Designing a minibinder against a bacterial FKBP-type prolyl isomerase

The target is an FKBP-type peptidyl-prolyl cis-trans isomerase from Pseudomonadota; the sequence may be one domain of a longer protein. Enzymes of this family catalyse the cis-trans isomerisation of peptide bonds that precede proline. The binder is a minibinder of 88 residues.

Target sequence: MRAGDIVAGTGDKAEPGKMVTVHYAGWLWENNKPTRMFDSSYKRGQPFEFLLGQGKVIKGWDEGVAYMKVGGKRALLIPPYLAYGARGNGRIIPPNATLFFEIELVGVR
Starting binder sequence: DEAEEKIEELFDFLEEIPKEKIEVFPGLGELEDGDYALDILFRGVSDSEFEKIEKKIKSIMSSVFKIKKKKVKGPDFIVVRYIFEKIN

The predicted pose of the binder on its target:
């Protein structure tokens, strides 16, 4: 998995075992570029909250969000084995899809 | 296989719902082999309409999957996180 900070955060740190709140957008990654956006917290109308490091989300998120600081924004390039694998997800995520996410850490509690 | 057929049938049904009332996202949660997860956002759907939709989802999926769900209701929306656990 490849990860890079777009914006460094300055607030509370996302540690395993904490509840984190994120904004995000996710795209399929094809031919070295993002193609179709399949999900976004803005499309859902609310930020997404999860318990970090406990397998409550795809593995690429548990690995990629860890140790972000609030106010930070991180790009994640997630290979299939850390996402939806060979099965994909119905008509939304094709088999063996690499995913690109931009994730902003909004809160930690 | 039969699980894939039911997932296709589910999507055929969801695509019949007006696009302004529904948006479908991949489930983000941890899954066992054979399980399927899907998040659905409903907007402007009455309680009666929602019950009919869930009854149809159950009718499509329950022969192959045990259905677990977590529903969050807001002022003008309902979000349901579905986990469809394959029956062995």

Structures and binding effects alike are a model's reasonable guesses, computed and not measured. "The parent" is the best design so far, and each variant is compared with it.

The target site mixes greasy and charged surface. Phe38, Phe48, Trp61, Tyr84, Ile92 and Ile93 offer nonpolar and aromatic contacts, while Lys43, Arg44, Arg87 and Arg91 bring positive charge. In the starting model, helix 1 of the binder places Glu8, Asp12 and Glu15 in salt bridges with target Arg91, and Phe11 lies against Gly90, Arg91 and Ile92. On strand 1, Glu23 pairs with Lys43 and Phe25 covers Asp39, Lys43 and Arg44. The loop that follows sets Pro26 among Phe38, Tyr84, Ile92 and Ile93, and Leu28 against Phe48 and Trp61. On strand 2, Tyr36 meets Asn89 and Asp39 forms a salt bridge with Arg44.

1. Variant Gly34Thr, Asp35Gln, Phe77Lys is annotated as affinity-enhancing, by prediction, and becomes the parent. Residue 34 is in a loop, 35 on strand 2 and 77 on strand 4. Gly34 only grazes target Arg87, and Thr34 has no lasting contact. Residue 35 keeps its backbone hydrogen bond to Arg87. Phe77 lightly touches Gln46; Lys77 lightly touches Lys43, Arg44 and Gly45 instead. Binder Arg43 also loses a hydrogen bond to the backbone of target Lys43. These contacts don't explain the gain, and the three changes can't be separated.

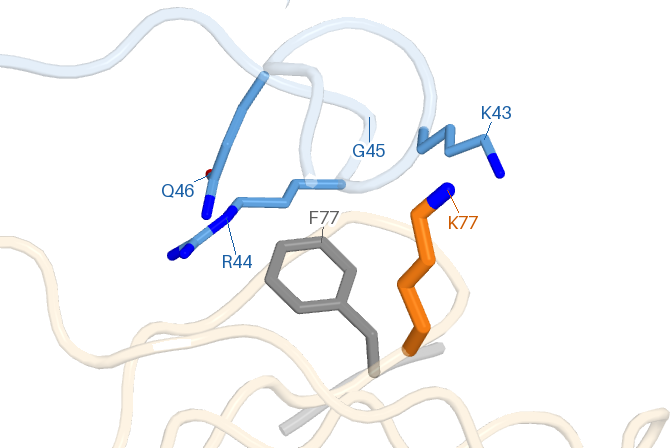
Phe77Lys beside target Lys43, Arg44, Gly45 and Gln46, with the old side chain in gray, the new one in orange and the target's residues in blue. Each close-up shows one of several predicted models, with close polar atoms joined by dashes; the discussion ignores those that don't recur across predictions.

2. It would seem that Phe25Pro, Leu28Val, Gly29Phe leaves predicted affinity for the target far lower, so the parent stays. In the parent, Phe25 covers Asp39, Lys43 and Arg44 of the target, Leu28 sits against Tyr24, Phe48 and Trp61, and Gly29 passes close to Lys56, Val57 and Ile58. In the variant none of the three has a reliably modelled position. The bulk of Phe in place of Gly may be one problem, but the trial doesn't separate the changes.

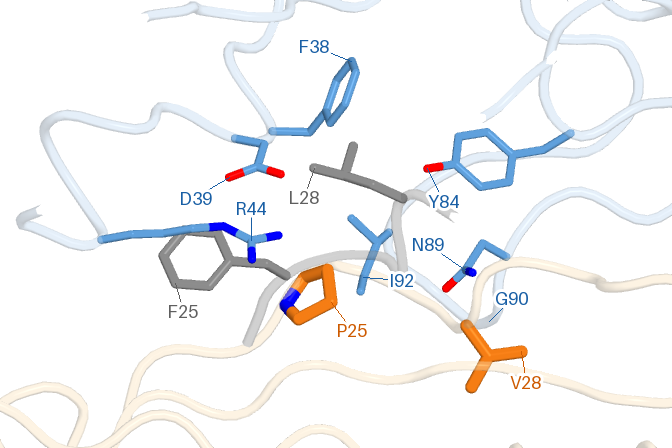
Phe25Pro and Leu28Val, with the variant laid onto the parent's pose, near target Phe38, Asp39, Arg44, Tyr84, Asn89, Gly90 and Ile92.

3. With Glu4Asp, Pro26Glu, Glu32Ser in place, the binder is predicted to underperform the parent by a wide margin, and is dropped. Glu4, on helix 1, has no lasting contact in the parent, and loop residue Glu32 only brushes Arg87. Pro26 is far more involved, sitting against Phe38, Asp39, Tyr84, Asn89, Ile92 and Ile93. A charged Glu26 probably suits that largely nonpolar surface badly. The model gives no dependable placement for the new residues, so this remains a suspicion about one change of three.

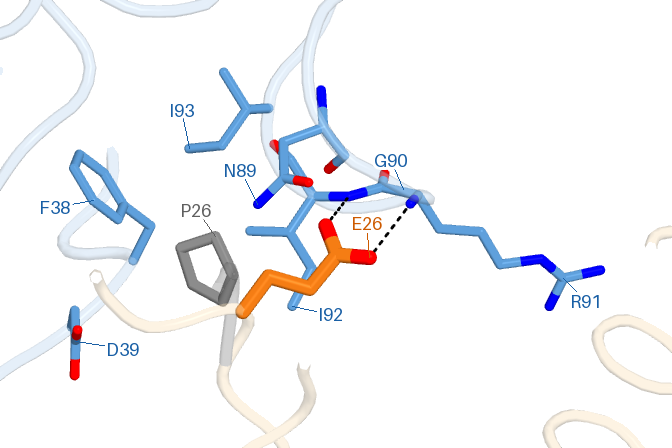
Pro26Glu near target Phe38, Asp39, Asn89, Gly90, Arg91, Ile92 and Ile93.

4. Think of Phe25Pro, made alone, as a severe predicted downgrade to binding; the parent is kept. The aromatic ring of Phe25 on strand 1 covers Asp39 and the side chains of Lys43 and Arg44. Proline is smaller and has no aromatic ring, so it probably can't replace that cover, and its modelled position is not reliable. This change is enough by itself for a large loss, though that doesn't clear the other changes it was combined with in variant 2.

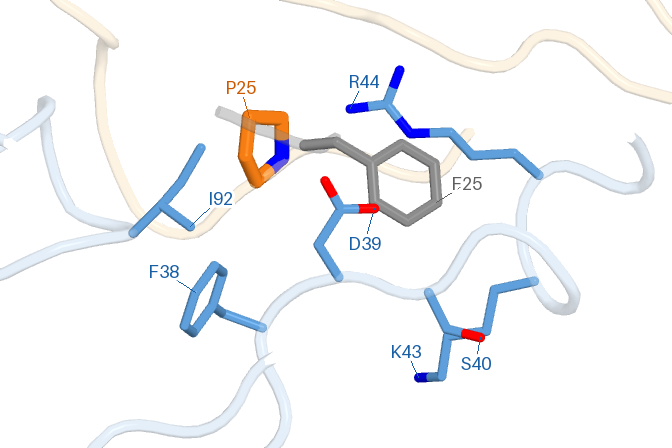
Phe25Pro, with the variant laid onto the parent's pose, near target Phe38, Asp39, Ser40, Lys43, Arg44 and Ile92.

5. Adding Asp39Asn to the binder should make binding weaker, on the model's estimate, and the parent stays. Binder Asp39, on strand 2, forms a salt bridge with target Arg44. Asn39 is almost the same size but neutral, and it holds no lasting contact. Leu41 of the binder now rests on Arg44, while Phe25 loses its contact with Lys43. The likeliest reason for the drop is the missing negative charge.

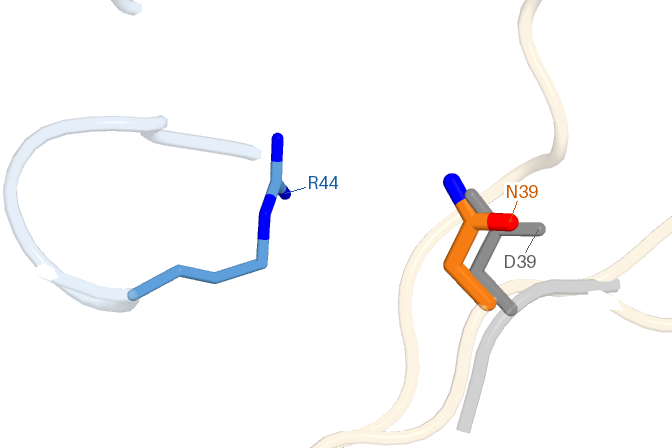
Asp39Asn beside target Arg44.

6. Variant Gly29Trp is annotated as strongly affinity-lowering, again a prediction, and isn't carried forward. Gly29 sits in the loop after strand 1, where it passes lightly over Lys56, Val57 and Ile58 of the target. Tryptophan puts the largest side chain where there was none, and the model no longer places this residue with confidence. The plainest inference is that there is too little room here.

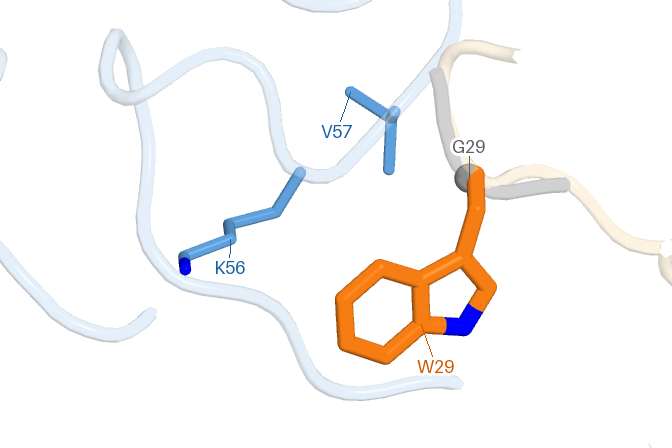
Gly29Trp near target Lys56 and Val57.

7. It would seem that Leu38Ile leaves predicted affinity for the target higher, and the variant becomes the parent. Residue 38 is on strand 2 and makes only light contact with Asn89 and Ile92, before and after. The two side chains are equal in size and both nonpolar. Elsewhere, Glu30 of the binder gains a backbone-to-backbone hydrogen bond with target Gly55 and sits against it. Whether that accounts for the gain is unclear.

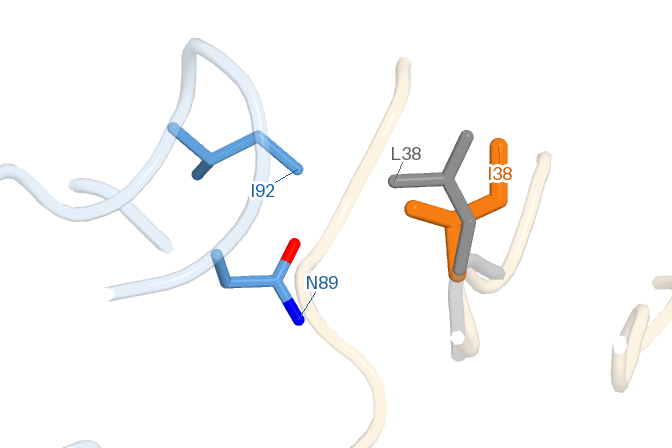
Leu38Ile near target Asn89 and Ile92.

8. With Glu32Pro in place, the binder is predicted to match the parent, which is retained. Loop residue 32 lightly touches Arg87 whether it is Glu or Pro. Val24 gains a contact with Ile92, and Glu30 loses its backbone hydrogen bond with Gly55. Giving up a negative charge near Arg87 costs nothing noticeable here, perhaps because the contact was slight to begin with.

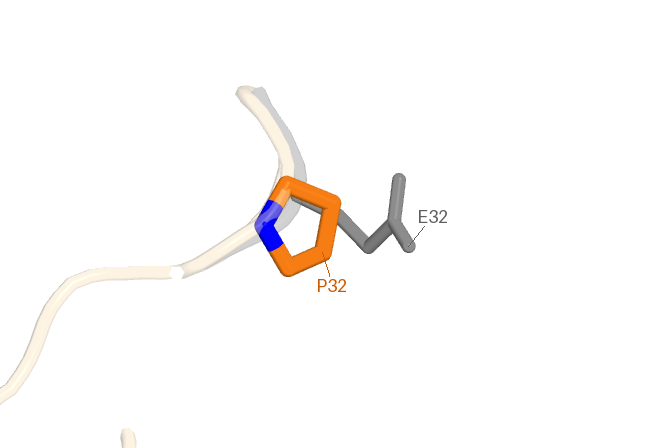
Glu32Pro, with no target residue close enough to be drawn.

9. Think of Glu23Ser, Phe25Ala, Gly29Phe as a steep downgrade to binding, as modelled; the parent stays. Glu23 and Phe25 are neighbours on strand 1: the first has a salt bridge with Lys43, the second covers Asp39, Lys43 and Arg44. Ser23 can't supply the charge and Ala25 can't supply the ring. Phe29 adds bulk in the loop near Gly55, Lys56 and Val57. No new residue is placed dependably, and the blame can't be divided.

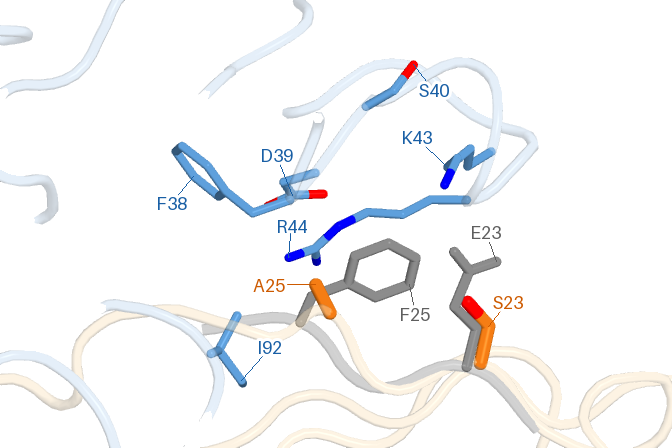
Glu23Ser and Phe25Ala, with the variant laid onto the parent's pose, near target Phe38, Asp39, Ser40, Lys43, Arg44 and Ile92.

10. Adding Glu30Trp to the binder should make binding weaker, according to the prediction, so the parent is kept. Loop residue Glu30 sits against Gly55 and Lys59 and shares a backbone hydrogen bond with Gly55. Trp30 sits against Arg87 instead. Leu28 meanwhile loses Phe48, Trp61 and its backbone hydrogen bond with Ile58. New contacts appear, including a salt bridge from binder Glu4 to Arg87, but they don't seem to make up for losing the anchoring of Leu28.

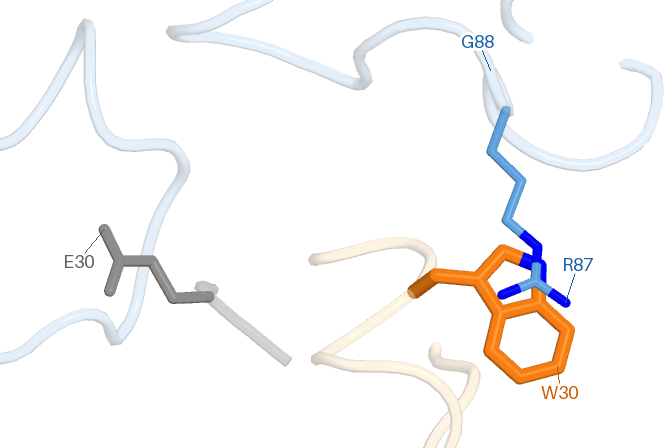
Glu30Trp, with the old binder laid onto the new pose, near target Arg87 and Gly88.

11. Variant Pro26Ile, Gly29Asn, Glu30Met is annotated as severely affinity-lowering, by prediction, and the parent stands. All three residues are in the loop after strand 1. Pro26 has the broadest contacts, from Phe38 to Ile93; Gly29 is close to Gly55, Lys56 and Val57; Glu30 meets Gly55 and Lys59. Ile26 is as nonpolar as proline, so polarity at that position can't explain the loss. None of the replacements settles into a trustworthy position, and the cause stays open.

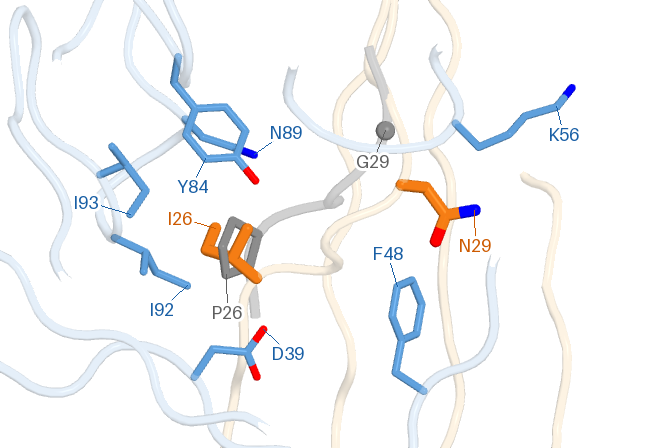
Pro26Ile and Gly29Asn near target Asp39, Phe48, Lys56, Tyr84, Asn89, Ile92 and Ile93.

12. It would seem that Phe25Ala alone leaves predicted affinity for the target lower, and the parent stays. Ala25 still touches Asp39, but the cover over Lys43 and Arg44 is gone. Leu41 and Lys77 of the binder pick up contacts with Arg44, while Asp39 of the binder no longer rests against it. The lost size and aromaticity of Phe25 is the probable reason. The drop is plain, though smaller than that for proline at this position.

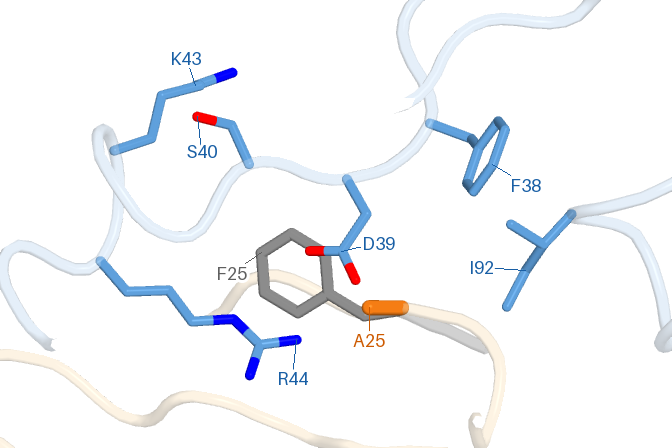
Phe25Ala near target Phe38, Asp39, Ser40, Lys43, Arg44 and Ile92.

13. With Glu15Lys in place, the binder is expected to underperform the parent badly, and is set aside. Glu15, on helix 1, forms a salt bridge with target Arg91. Lysine reverses the charge, so two positive groups would now face each other, and Lys15 keeps no lasting contact. Glu8 on the same helix also loses its backbone hydrogen bond to Arg91. Charge repulsion is the natural inference.

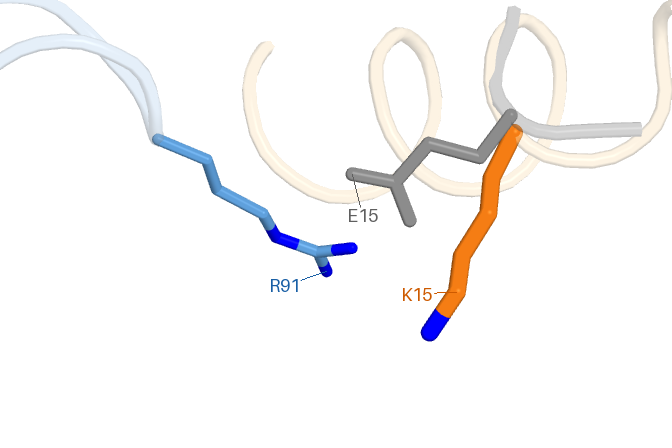
Glu15Lys beside target Arg91.

14. Think of Glu8Tyr, Glu30Met, Glu32Gln as a major downgrade to binding, in the model's view; the parent stays. Glu8 on helix 1 holds Arg91 through a salt bridge and a backbone hydrogen bond, and Tyr8 only skims it. Met30 still sits against Gly55 and Lys59 but lacks the backbone hydrogen bond, and Gln32 touches Arg87 as lightly as Glu32 does. The loss of charge at position 8 is the most visible damage, though the changes came together.

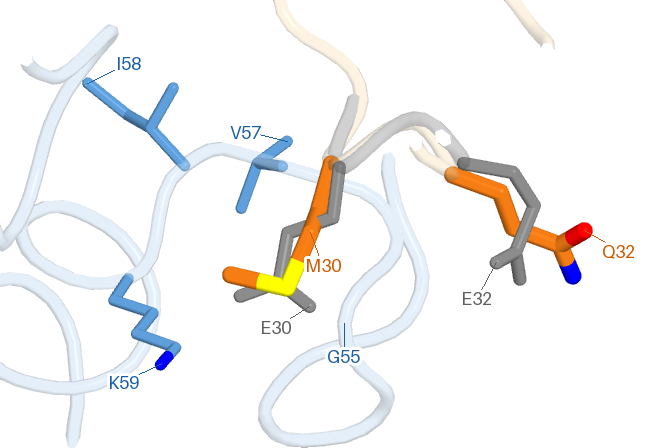
Glu30Met and Glu32Gln near target Gly55, Val57, Ile58 and Lys59.

15. Adding Asp39Ser to the binder should make binding much weaker, as computed, and the parent is kept. The salt bridge with Arg44 is lost, and the short, neutral Ser39 just reaches that residue. Asp33 of the binder gains a salt bridge with Arg87, and Leu28 loses Trp61. As with Asn at this position, the missing negative charge is the likely reason, and here the predicted drop is larger.

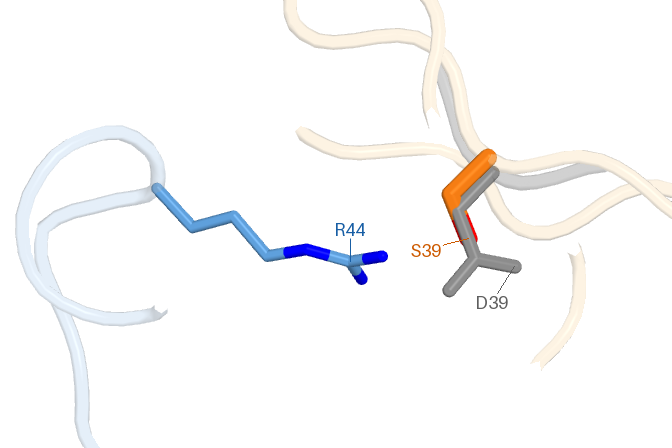
Asp39Ser beside target Arg44.

16. Variant Phe11Ile, Glu15Asp, Leu28Ile is annotated as heavily affinity-lowering, a computed call, and the parent stays. On helix 1, Ile11 retains Arg91 but loses Gly90 and Ile92, while Asp15 keeps the salt bridge with Arg91. In the loop, Ile28 touches Tyr24, Phe48, Val57 and Trp61 but loses the backbone hydrogen bond with Ile58. Glu8 and Glu30 lose backbone hydrogen bonds too. The smaller, non-aromatic Ile11 may contribute, but nothing isolates it.

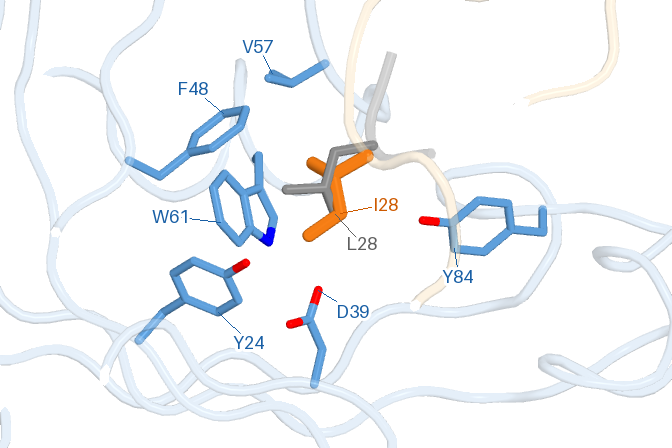
Leu28Ile near target Tyr24, Asp39, Phe48, Val57, Trp61 and Tyr84.

17. It would seem that Glu23Tyr, Phe25Leu, Leu28Gly leaves predicted affinity for the target far lower, and the parent is unchanged. Tyr23 lacks the charge that pairs with Lys43, Leu25 lacks the aromatic ring, and Gly28 has no side chain to set against Phe48 and Trp61. The model places none of them reliably. Each loss is a plausible cause, and the trial can't rank them.

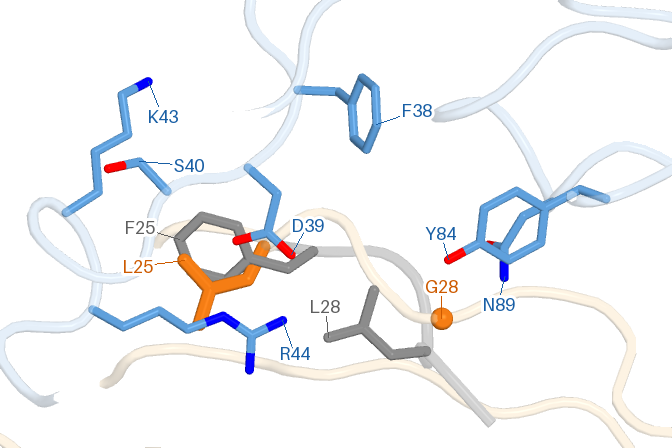
Phe25Leu and Leu28Gly, with the variant laid onto the parent's pose, near target Phe38, Asp39, Ser40, Lys43, Arg44, Tyr84 and Asn89.

18. With Gly27Ile in place, the binder is predicted to outperform the parent, and takes over that role. Residue 27 lies in the loop between Pro26 and Leu28, and its backbone hydrogen bond to Tyr84 survives the change. Its neighbours gain contacts: Val24 with Ile92, Pro26 with Arg44 through a backbone hydrogen bond, and Leu28 with Tyr24. Glu30 lets go of Gly55 and Lys59. The new side chain has no recorded contact of its own, so any benefit is probably indirect.

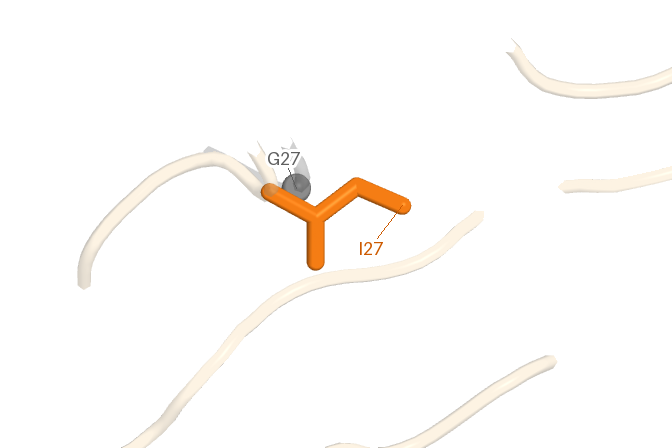
Gly27Ile, with no target residue close enough to be drawn.

19. Think of Pro75Met as a neutral edit for binding, by prediction; the parent is retained. Pro75, in a loop, barely reaches Gly45 and Gln46, and Met75 has no lasting contact with the target. Little was at stake in the contacts, which fits the unchanged outcome.

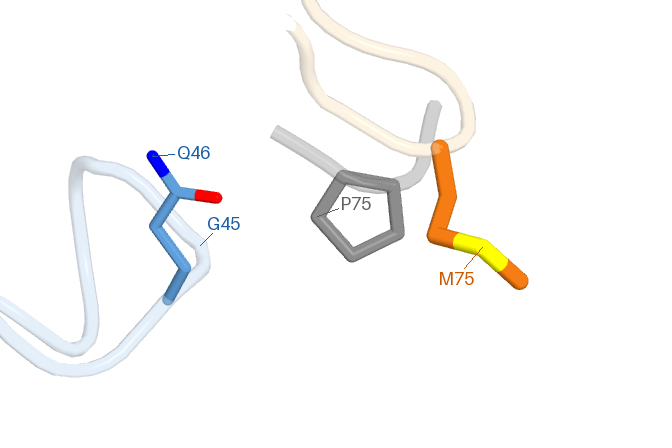
Pro75Met near target Gly45 and Gln46.

The best design overall is therefore the variant from trial 18. It carries Gly27Ile, Gly34Thr, Asp35Gln, Leu38Ile and Phe77Lys, and is predicted to bind far better than the starting design.

Final binder sequence: DEAEEKIEELFDFLEEIPKEKIEVFPILGELEDTQYAIDILFRGVSDSEFEKIEKKIKSIMSSVFKIKKKKVKGPDKIVVRYIFEKIN

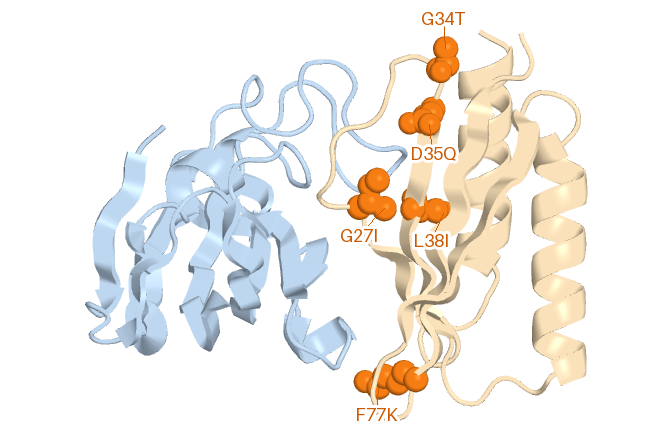
The whole final complex, with the target in pale blue, the binder in pale orange and the side chains that differ from the start as orange spheres.

What this target wants from a binder

The predictions favor negative charge facing the target's arginines and lysines. Asp39 is the clearest case: both neutral replacements lose its salt bridge with Arg44 and are predicted to bind less well. On helix 1, Glu15 should not become positive opposite Arg91. Glu8 and Glu23 look worth keeping acidic, though they were changed only in company. Charge matters less where contact is slight, as Glu32Pro shows.

Position 25 calls for a large aromatic side chain over Lys43 and Arg44. Alanine and proline each cost predicted affinity when tested alone, and leucine appears only in a losing combination. Keeping Pro26 against Phe38, Tyr84, Ile92 and Ile93, and Leu28 against Phe48 and Trp61, is the cautious choice, since every variant that altered either one fared far worse, always alongside other changes.

Gly29 is best left small: tryptophan alone is predicted to be very damaging, and phenylalanine and asparagine occur only in losing groups. Tryptophan is also a poor choice at position 30. Glycine isn't needed throughout this loop, however, since isoleucine at 27 is favored. Gains can also come from residues with little direct contact, such as Leu38Ile, and there the contacts don't give a firm reason.